# Mutating an antibody Fv against a HicB family antitoxin

A lone tryptophan, with its broad indole ring, sits in a loop of our target, a HicB family antitoxin from a type II toxin-antitoxin system. The binder is an antibody Fv. Every structure and outcome here comes from computation, and none has been measured.

Target: MQVFVVYETKESWAECNSYGEPAKYDVTAGVCSTEDKAQALVDQLKEGQEAFPPEDRSEFHFDEFTLDGELP

Starting Fv: VH: QVQLQESGPGLVKPSETLSVTCTVSGGSISSRYYVWGWIRQPPGKGLEWIGSIYSDGRTNYNPSLKSRVTISVDTSKNQFSLKLSSVTAADTAVYYCARSKDEYYNRYGDYTSGGFRHWGQGTLVTVSS VL: DIQMTQSPSTLSASVGDSVTITCRASQSVYRLLAWYQQKPGKAPKLLIYKANRLYSGVPSRFSGSGSGTEFTLTISSLQPDDFATYYCQQYASSSTTFGQGTKLEIK

The two are predicted to dock like this:
Amino acid sequence: MQVFVVYETKESWAECNSYGEPAKYDVTAGVCSTEDKAQALVDQLKEGQEAFPPEDRSEFHFDEFTLDGELP
Amino acid sequence: QVQLQESGPGLVKPSETLSVTCTVSGGSISSRYYVWGWIRQPPGKGLEWIGSIYSDGRTNYNPSLKSRVTISVDTSKNQFSLKLSSVTAADTAVYYCARSKDEYYNRYGDYTSGGFRHWGQGTLVTVSS
Amino acid sequence: DIQMTQSPSTLSASVGDSVTITCRASQSVYRLLAWYQQKPGKAPKLLIYKANRLYSGVPSRFSGSGSGTEFTLTISSLQPDDFATYYCQQYASSSTTFGQGTKLEIK
Repeated sequence: MQVFVVYETKESWAECNSYGEPAKYDVTAGVCSTEDKAQALVDQLKEGQEAFPPEDRSEFHFDEFTLDGELP
Repeated sequence: QVQLQESGPGLVKPSETLSVTCTVSGGSISSRYYVWGWIRQPPGKGLEWIGSIYSDGRTNYNPSLKSRVTISVDTSKNQFSLKLSSVTAADTAVYYCARSKDEYYNRYGDYTSGGFRHWGQGTLVTVSS
Repeated sequence: DIQMTQSPSTLSASVGDSVTITCRASQSVYRLLAWYQQKPGKAPKLLIYKANRLYSGVPSRFSGSGSGTEFTLTISSLQPDDFATYYCQQYASSSTTFGQGTKLEIK
């Protein structure tokens, strides 16, 4: 069974590269049952960022995962 | 254009609970990416952050006030509220509500309040017997 | 808790001057620092966030710099509208703290 995890890419200002740029990391923004729903959620989240200047906007993406079989 | 408007009791007796409500218009209290904060200012003094509530319902409180503070949201009224218990004259201040954009301060996704971009006009609450 | 100390507490200057206000943190706040302007009877207004980013609608004569524990707000070519109290704010932890304020007065 496939699931699609939607991520928001955030910045860590406690950790910077050699150019003084913040490190980037992903936090979970949602879990979807299909790729189409995951893409729709990404598009919705991006639209919600339009109130902010480009430099303040978060980035979003999703990845596919296979659920392991679970015993009852 | 989001607008924030505080409403409060004006006068509160010592040992009672101070309650202030912020009404939000031109935007939704449930909107993702926003942080809702309470800041106070005693007359003639500086700014003191009281606490913030995030879109997922988590709260952060000023450690010096944490035992007396509750911040809550009423989505049906598009409001968020501050309750401060066991007040004294030291709690006399102008109380501001404000909105910021969410911000994480470390790679573990721990929230901070961010810079407050929109403020209400403030409401004076006096604690007097 | 992270303490923020502003200097000077009061600053006198004339229209047309350039001034610098300093904010020092008790531990690193990285670049997670904001500056506010406040006039009597009014709510604070955000000027600068992330140490050096100018908030929308703020005149370009305002600028911020610094990282870690030392930060400055510079106001070039002072205008009459700039005489106010200025606050820094760190937001580098779950709690946020303001500096005690710097009052900029007309000489």

H: and L: mark the binder's heavy and light chains, and residues without a prefix belong to the target. Numbering is sequential along each chain rather than following an antibody scheme. Each step mutates the parent, the best design so far. The starting Fv has no reliable pose on the target.

## Step 1: H:Y104N/L:K50N

H:Tyr104 in CDR-H3 and L:Lys50 in CDR-L2 have no established contacts. What happens when both become asparagine?

Result: The pair is predicted to impair binding. Placement stays uncertain, so no contact explains the loss.

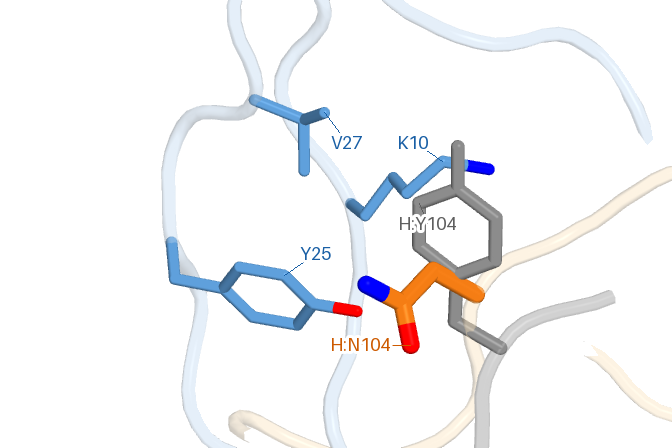
H:Y104N near Lys10, Tyr25 and Val27, with the old side chain gray, the new one orange and the target's residues blue. In every panel, a dashed line is a polar contact in that particular model; the description keeps to bonds found in a majority of the models.

## Step 2: L:Y30L/L:R53L

Neither L:Tyr30 in CDR-L1 nor L:Arg53 in CDR-L2 has a known partner. How does nonpolar leucine fare at both?

Result: It comes out behind in the prediction, again without a dependable pose.

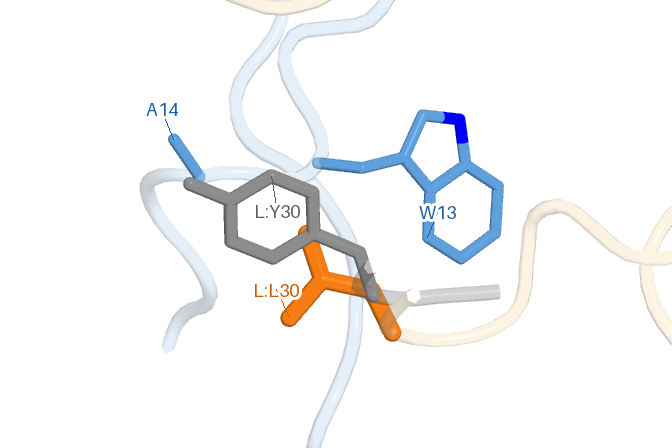
L:Y30L with Trp13 and Ala14.

## Step 3: H:R107T/L:R53M

H:Arg107 in CDR-H3, like L:Arg53, has no assigned contacts. What does trading these positive charges for threonine and methionine do?

Result: The trade is computed to be unfavorable, and the Fv remains unplaced.

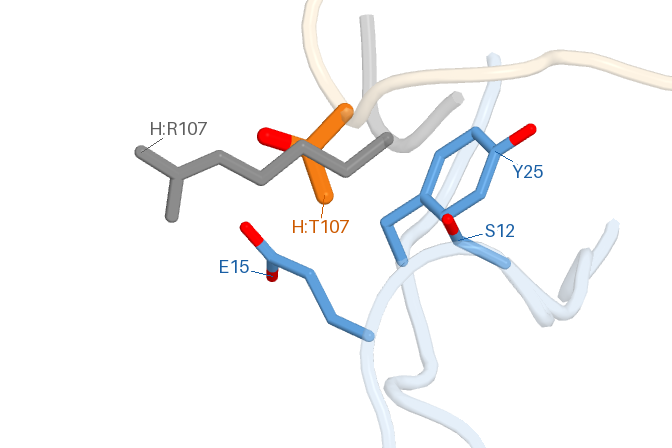
H:R107T with Ser12, Glu15 and Tyr25.

## Step 4: H:Y108D/L:R53I

H:Tyr108 in CDR-H3, also without known contacts, becomes aspartate, while L:Arg53 becomes isoleucine. How does a more negative Fv fare?

Result: The mutations are predicted to be deleterious. Adding negative charge may suit this acidic target poorly, but there is no trustworthy pose to check.

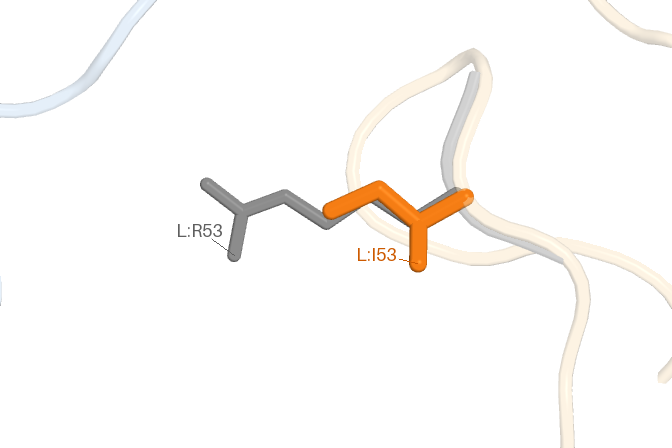
L:R53I, with the old binder laid onto the new pose and no target residue near enough to draw.

## Step 5: H:R32L/H:Y34D

H:Arg32 and H:Tyr34 lie in CDR-H1, their partners undefined. What follows from leucine and aspartate here?

Result: The variant falls behind in the prediction, with no credible interface to interpret.

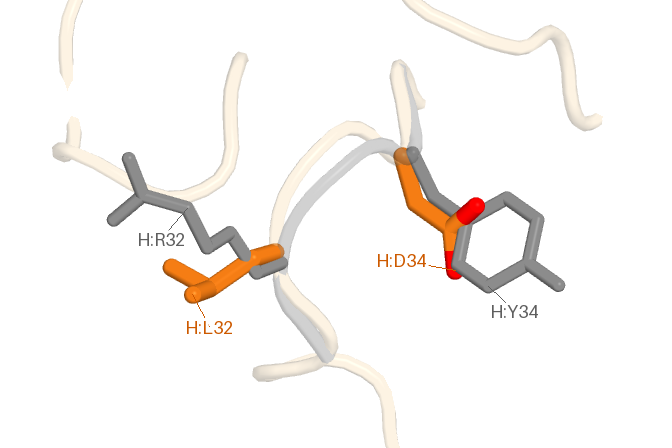
H:R32L/H:Y34D, with the old binder laid onto the new pose and no target residue within drawing range.

## Step 6: H:R32K/H:Y105W

H:Arg32 and CDR-H3's H:Tyr105 have no settled contacts. What if lysine keeps the charge and tryptophan enlarges the ring?

Result: These mutations are computed to be unfavorable, and the pose is still unresolved.

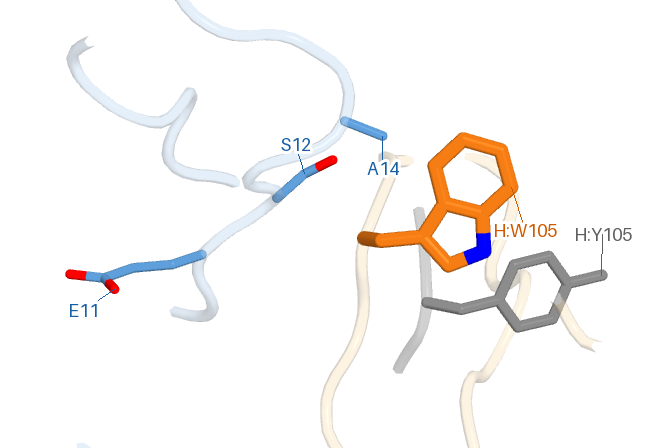
H:Y105W with Glu11, Ser12 and Ala14.

## Step 7: H:Y33F/H:Y104I

H:Tyr33 in CDR-H1 and H:Tyr104 likewise lack defined partners. How do phenylalanine and isoleucine, both without a hydroxyl, compare?

Result: They are predicted to improve binding greatly, and this design becomes the parent. A credible pose appears, with H:Phe33 nestled against Leu45, Gly48, Gln49, Phe52 and Phe60, and H:Ile104 against Lys10 and Glu11. The largely nonpolar patch around H:Phe33 plausibly prefers a ring with no hydroxyl to bury, though the two mutations share the credit.

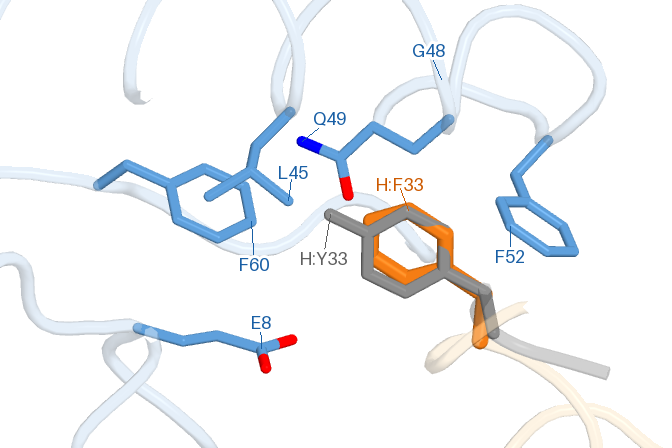
H:Y33F with Glu8, Leu45, Gly48, Gln49, Phe52 and Phe60.

## Step 8: H:N106Y/H:R117Y

In CDR-H3, H:Asn106 grazes Ser12 and H:Arg117 forms a salt bridge with Asp56. What do two tyrosines do here?

Result: The variant comes out behind in the prediction. H:Tyr106 rests on Val27 and H:Tyr117 on Phe52, but the salt bridge is gone, as is the contact of L:Arg53 with Glu55. The new packing probably fails to repay those losses, even though H:Asp102 also escapes the like charge of Glu8.

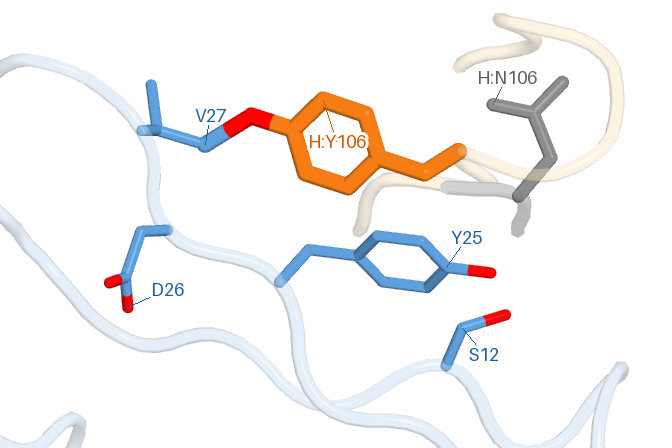
H:N106Y with Ser12, Tyr25, Asp26 and Val27.

## Step 9: L:Y30S/L:L32V

In CDR-L1, L:Tyr30 lies against Trp13 and Ala14, and L:Leu32 against Trp13. What is the effect of shrinking them to serine and valine?

Result: The pair is predicted to be beneficial and is carried into the new parent. L:Ser30 hydrogen bonds to the Trp13 backbone while still touching Ala14, and L:Val32 contacts both residues. Smaller side chains may let this target loop settle closer, though neither mutation is tested alone.

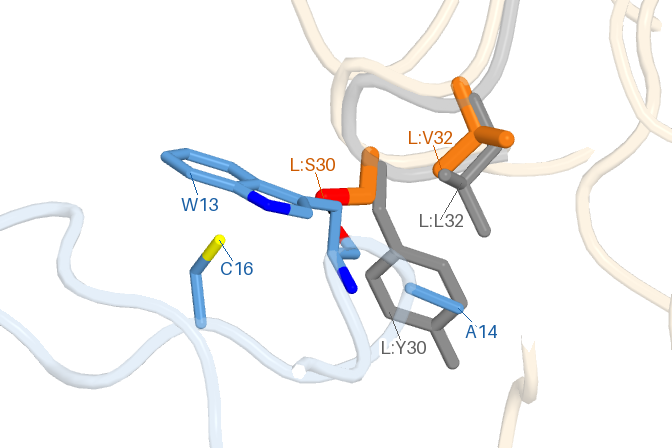
L:Y30S/L:L32V with Trp13, Ala14 and Cys16.

## Step 10: H:Y105G/H:N106M

H:Tyr105 makes a backbone hydrogen bond to Ser12, and H:Asn106 brushes Ser12, Glu15 and Tyr25. How do glycine and methionine fare?

Result: They are predicted to impair binding. The backbone bond survives, H:Met106 meets Ala14, and H:Tyr108 replaces H:Arg107 against Tyr25. These contacts give no clear explanation, although glycine may make CDR-H3 too flexible.

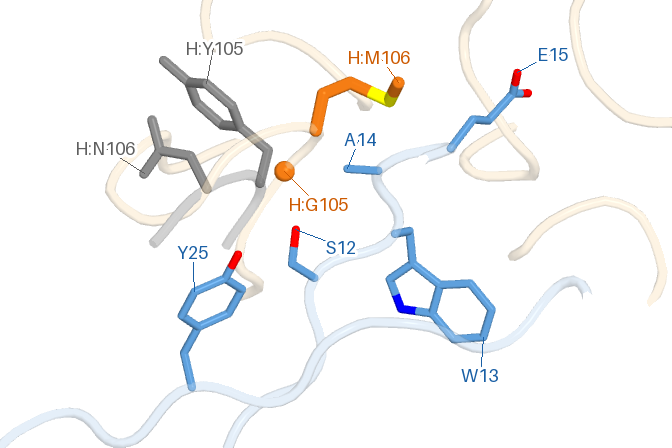
H:Y105G/H:N106M with Ser12, Trp13, Ala14, Glu15 and Tyr25.

## Step 11: H:F33V/H:I104V

H:Phe33 occupies the patch around Leu45, Phe52 and Phe60, while H:Ile104 now leans on Lys10 and Tyr25. What happens with valine at both?

Result: The change is computed to be strongly unfavorable, and the pose is no longer reliable. Valine is nonpolar but probably too short to span the patch, and trimming H:Ile104 may add to the loss.

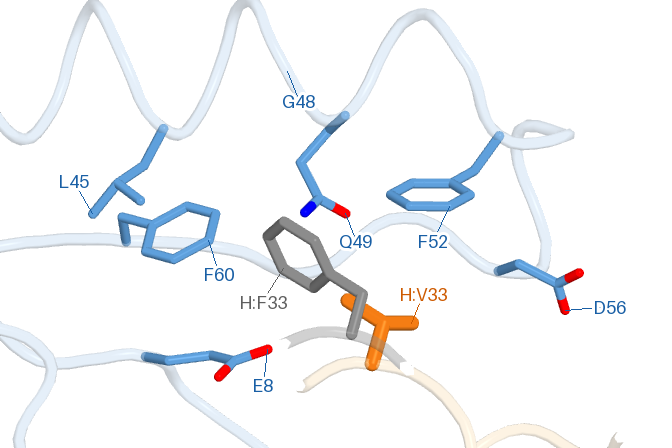
H:F33V with Glu8, Leu45, Gly48, Gln49, Phe52, Asp56 and Phe60.

## Step 12: H:Y34R/L:K50R

H:Tyr34 packs against Phe52, and L:Lys50 against Trp13. How does arginine compare beside these rings?

Result: The variant comes out far behind in the prediction and cannot be placed with confidence. Losing the aromatic pairing with Phe52 is a plausible cause, but the bulkier charged group at L:50 could also contribute.

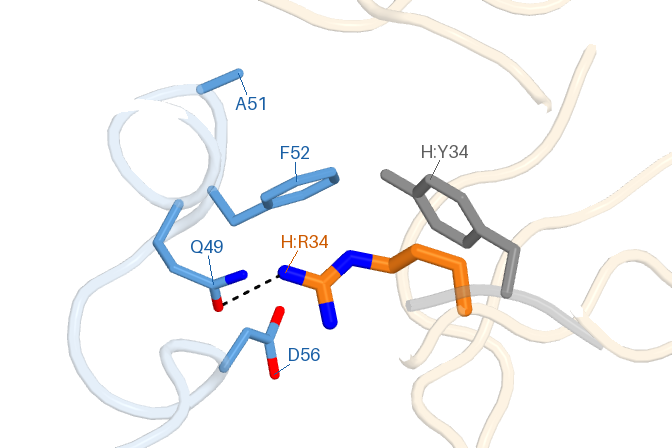
H:Y34R with Gln49, Ala51, Phe52 and Asp56.

## Step 13: H:F33Y/H:Y34N

H:Phe33 and H:Tyr34 both touch Phe52, the former also reaching Leu45, Gly48, Gln49 and Phe60. What if the first regains its hydroxyl and the second becomes asparagine?

Result: This is predicted to be highly deleterious, leaving no dependable pose. H:Ile104 is still present, so it does not secure the pose by itself. A buried hydroxyl, a missing ring or both may be responsible.

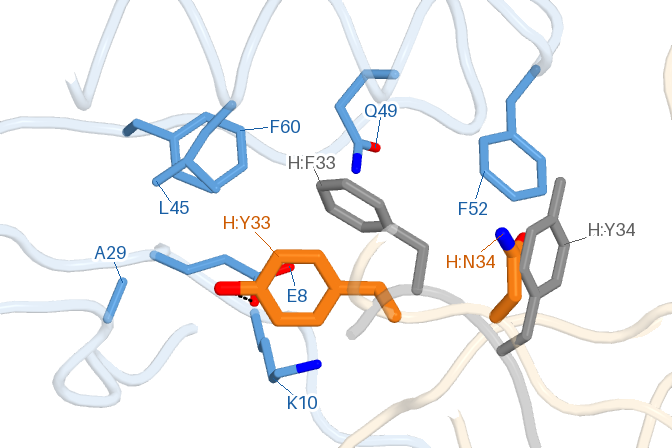
H:F33Y/H:Y34N with Glu8, Lys10, Ala29, Leu45, Gln49, Phe52 and Phe60.

## Step 14: H:Y34M/L:R31K

H:Tyr34 rests on Phe52, while L:Arg31 in CDR-L1 only skims Trp13. What do methionine and lysine bring?

Result: The pair is predicted to impair binding severely. H:Met34 still touches Phe52 and L:Lys31 packs against Trp13, but the Fv shifts. H:Phe33 leaves Leu45 and Gly48 and meets Glu8, while H:Arg32 swaps its Glu8 salt bridge for a hydrogen bond to the Ala29 backbone. The ring of H:Tyr34 may help hold CDR-H1 in position, although every replacement for it comes with a second mutation.

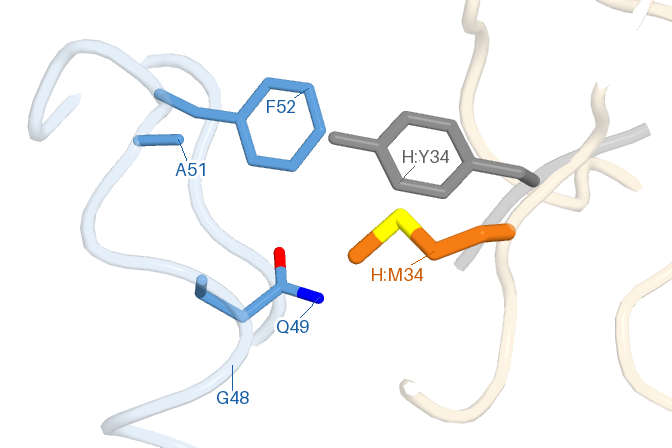
H:Y34M with Gly48, Gln49, Ala51 and Phe52.

## Step 15: H:K101R/H:D102A

In CDR-H3, H:Lys101 contacts Phe52 and Asp56 and hydrogen bonds to the Asp56 backbone. H:Asp102 forms a salt bridge with Lys10 but sits near the negative Glu8. How do arginine and alanine compare?

Result: The pair is predicted to be neutral, so the parent stays. H:Arg101 reproduces the lysine's contacts, and H:Ala102 makes a backbone hydrogen bond to Lys10. Losing both an attraction and a repulsion may roughly cancel out.

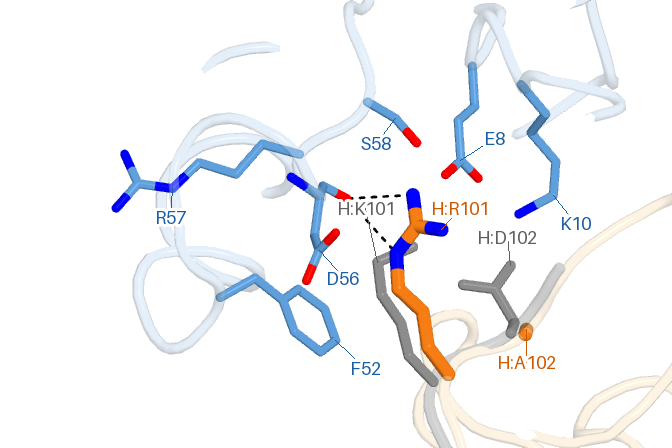
H:K101R/H:D102A with Glu8, Lys10, Phe52, Asp56, Arg57 and Ser58.

## The best design

The design from step 9, carrying H:Y33F/H:Y104I/L:Y30S/L:L32V, comes out far ahead of the start in the prediction. Its modelled interface is moderately confident.

Final Fv: VH: QVQLQESGPGLVKPSETLSVTCTVSGGSISSRFYVWGWIRQPPGKGLEWIGSIYSDGRTNYNPSLKSRVTISVDTSKNQFSLKLSSVTAADTAVYYCARSKDEIYNRYGDYTSGGFRHWGQGTLVTVSS VL: DIQMTQSPSTLSASVGDSVTITCRASQSVSRVLAWYQQKPGKAPKLLIYKANRLYSGVPSRFSGSGSGTEFTLTISSLQPDDFATYYCQQYASSSTTFGQGTKLEIK

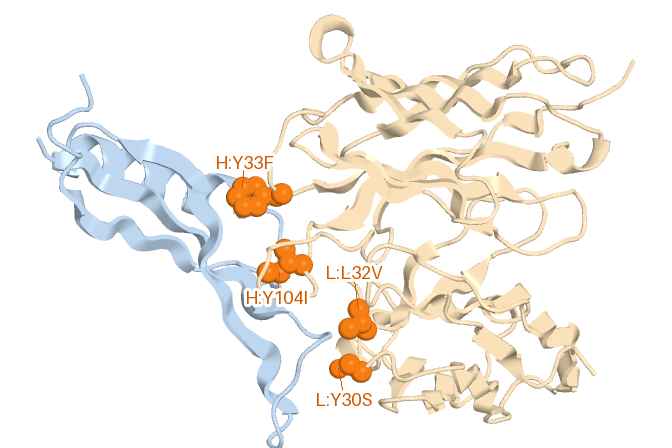
The whole final complex, with the target pale blue, the binder pale orange and the side chains that differ from the start as orange spheres.

## What this target wants from a binder

The predictions favor phenylalanine at H:33 against Leu45, Gly48, Gln49, Phe52 and Phe60, supported by tyrosine at H:34 on Phe52 and isoleucine at H:104 on Lys10 and Tyr25. At the Trp13 loop they favor small CDR-L1 side chains: serine at L:30 to bond with the backbone and valine at L:32 to pack.

Positive residues suit the site's acidic groups in the model, with H:Arg32 pairing with Glu8, and H:Arg117 and L:Arg53 with Asp56. Lysine or arginine appears acceptable at H:101, and the charge at H:102 seems dispensable.

The predictions disfavor shrinking H:Phe33 or restoring its hydroxyl, removing the H:34 ring, placing glycine at H:105, and trading an Asp56 salt bridge for aromatic packing. Because all mutations come in pairs, each single-position preference remains an inference.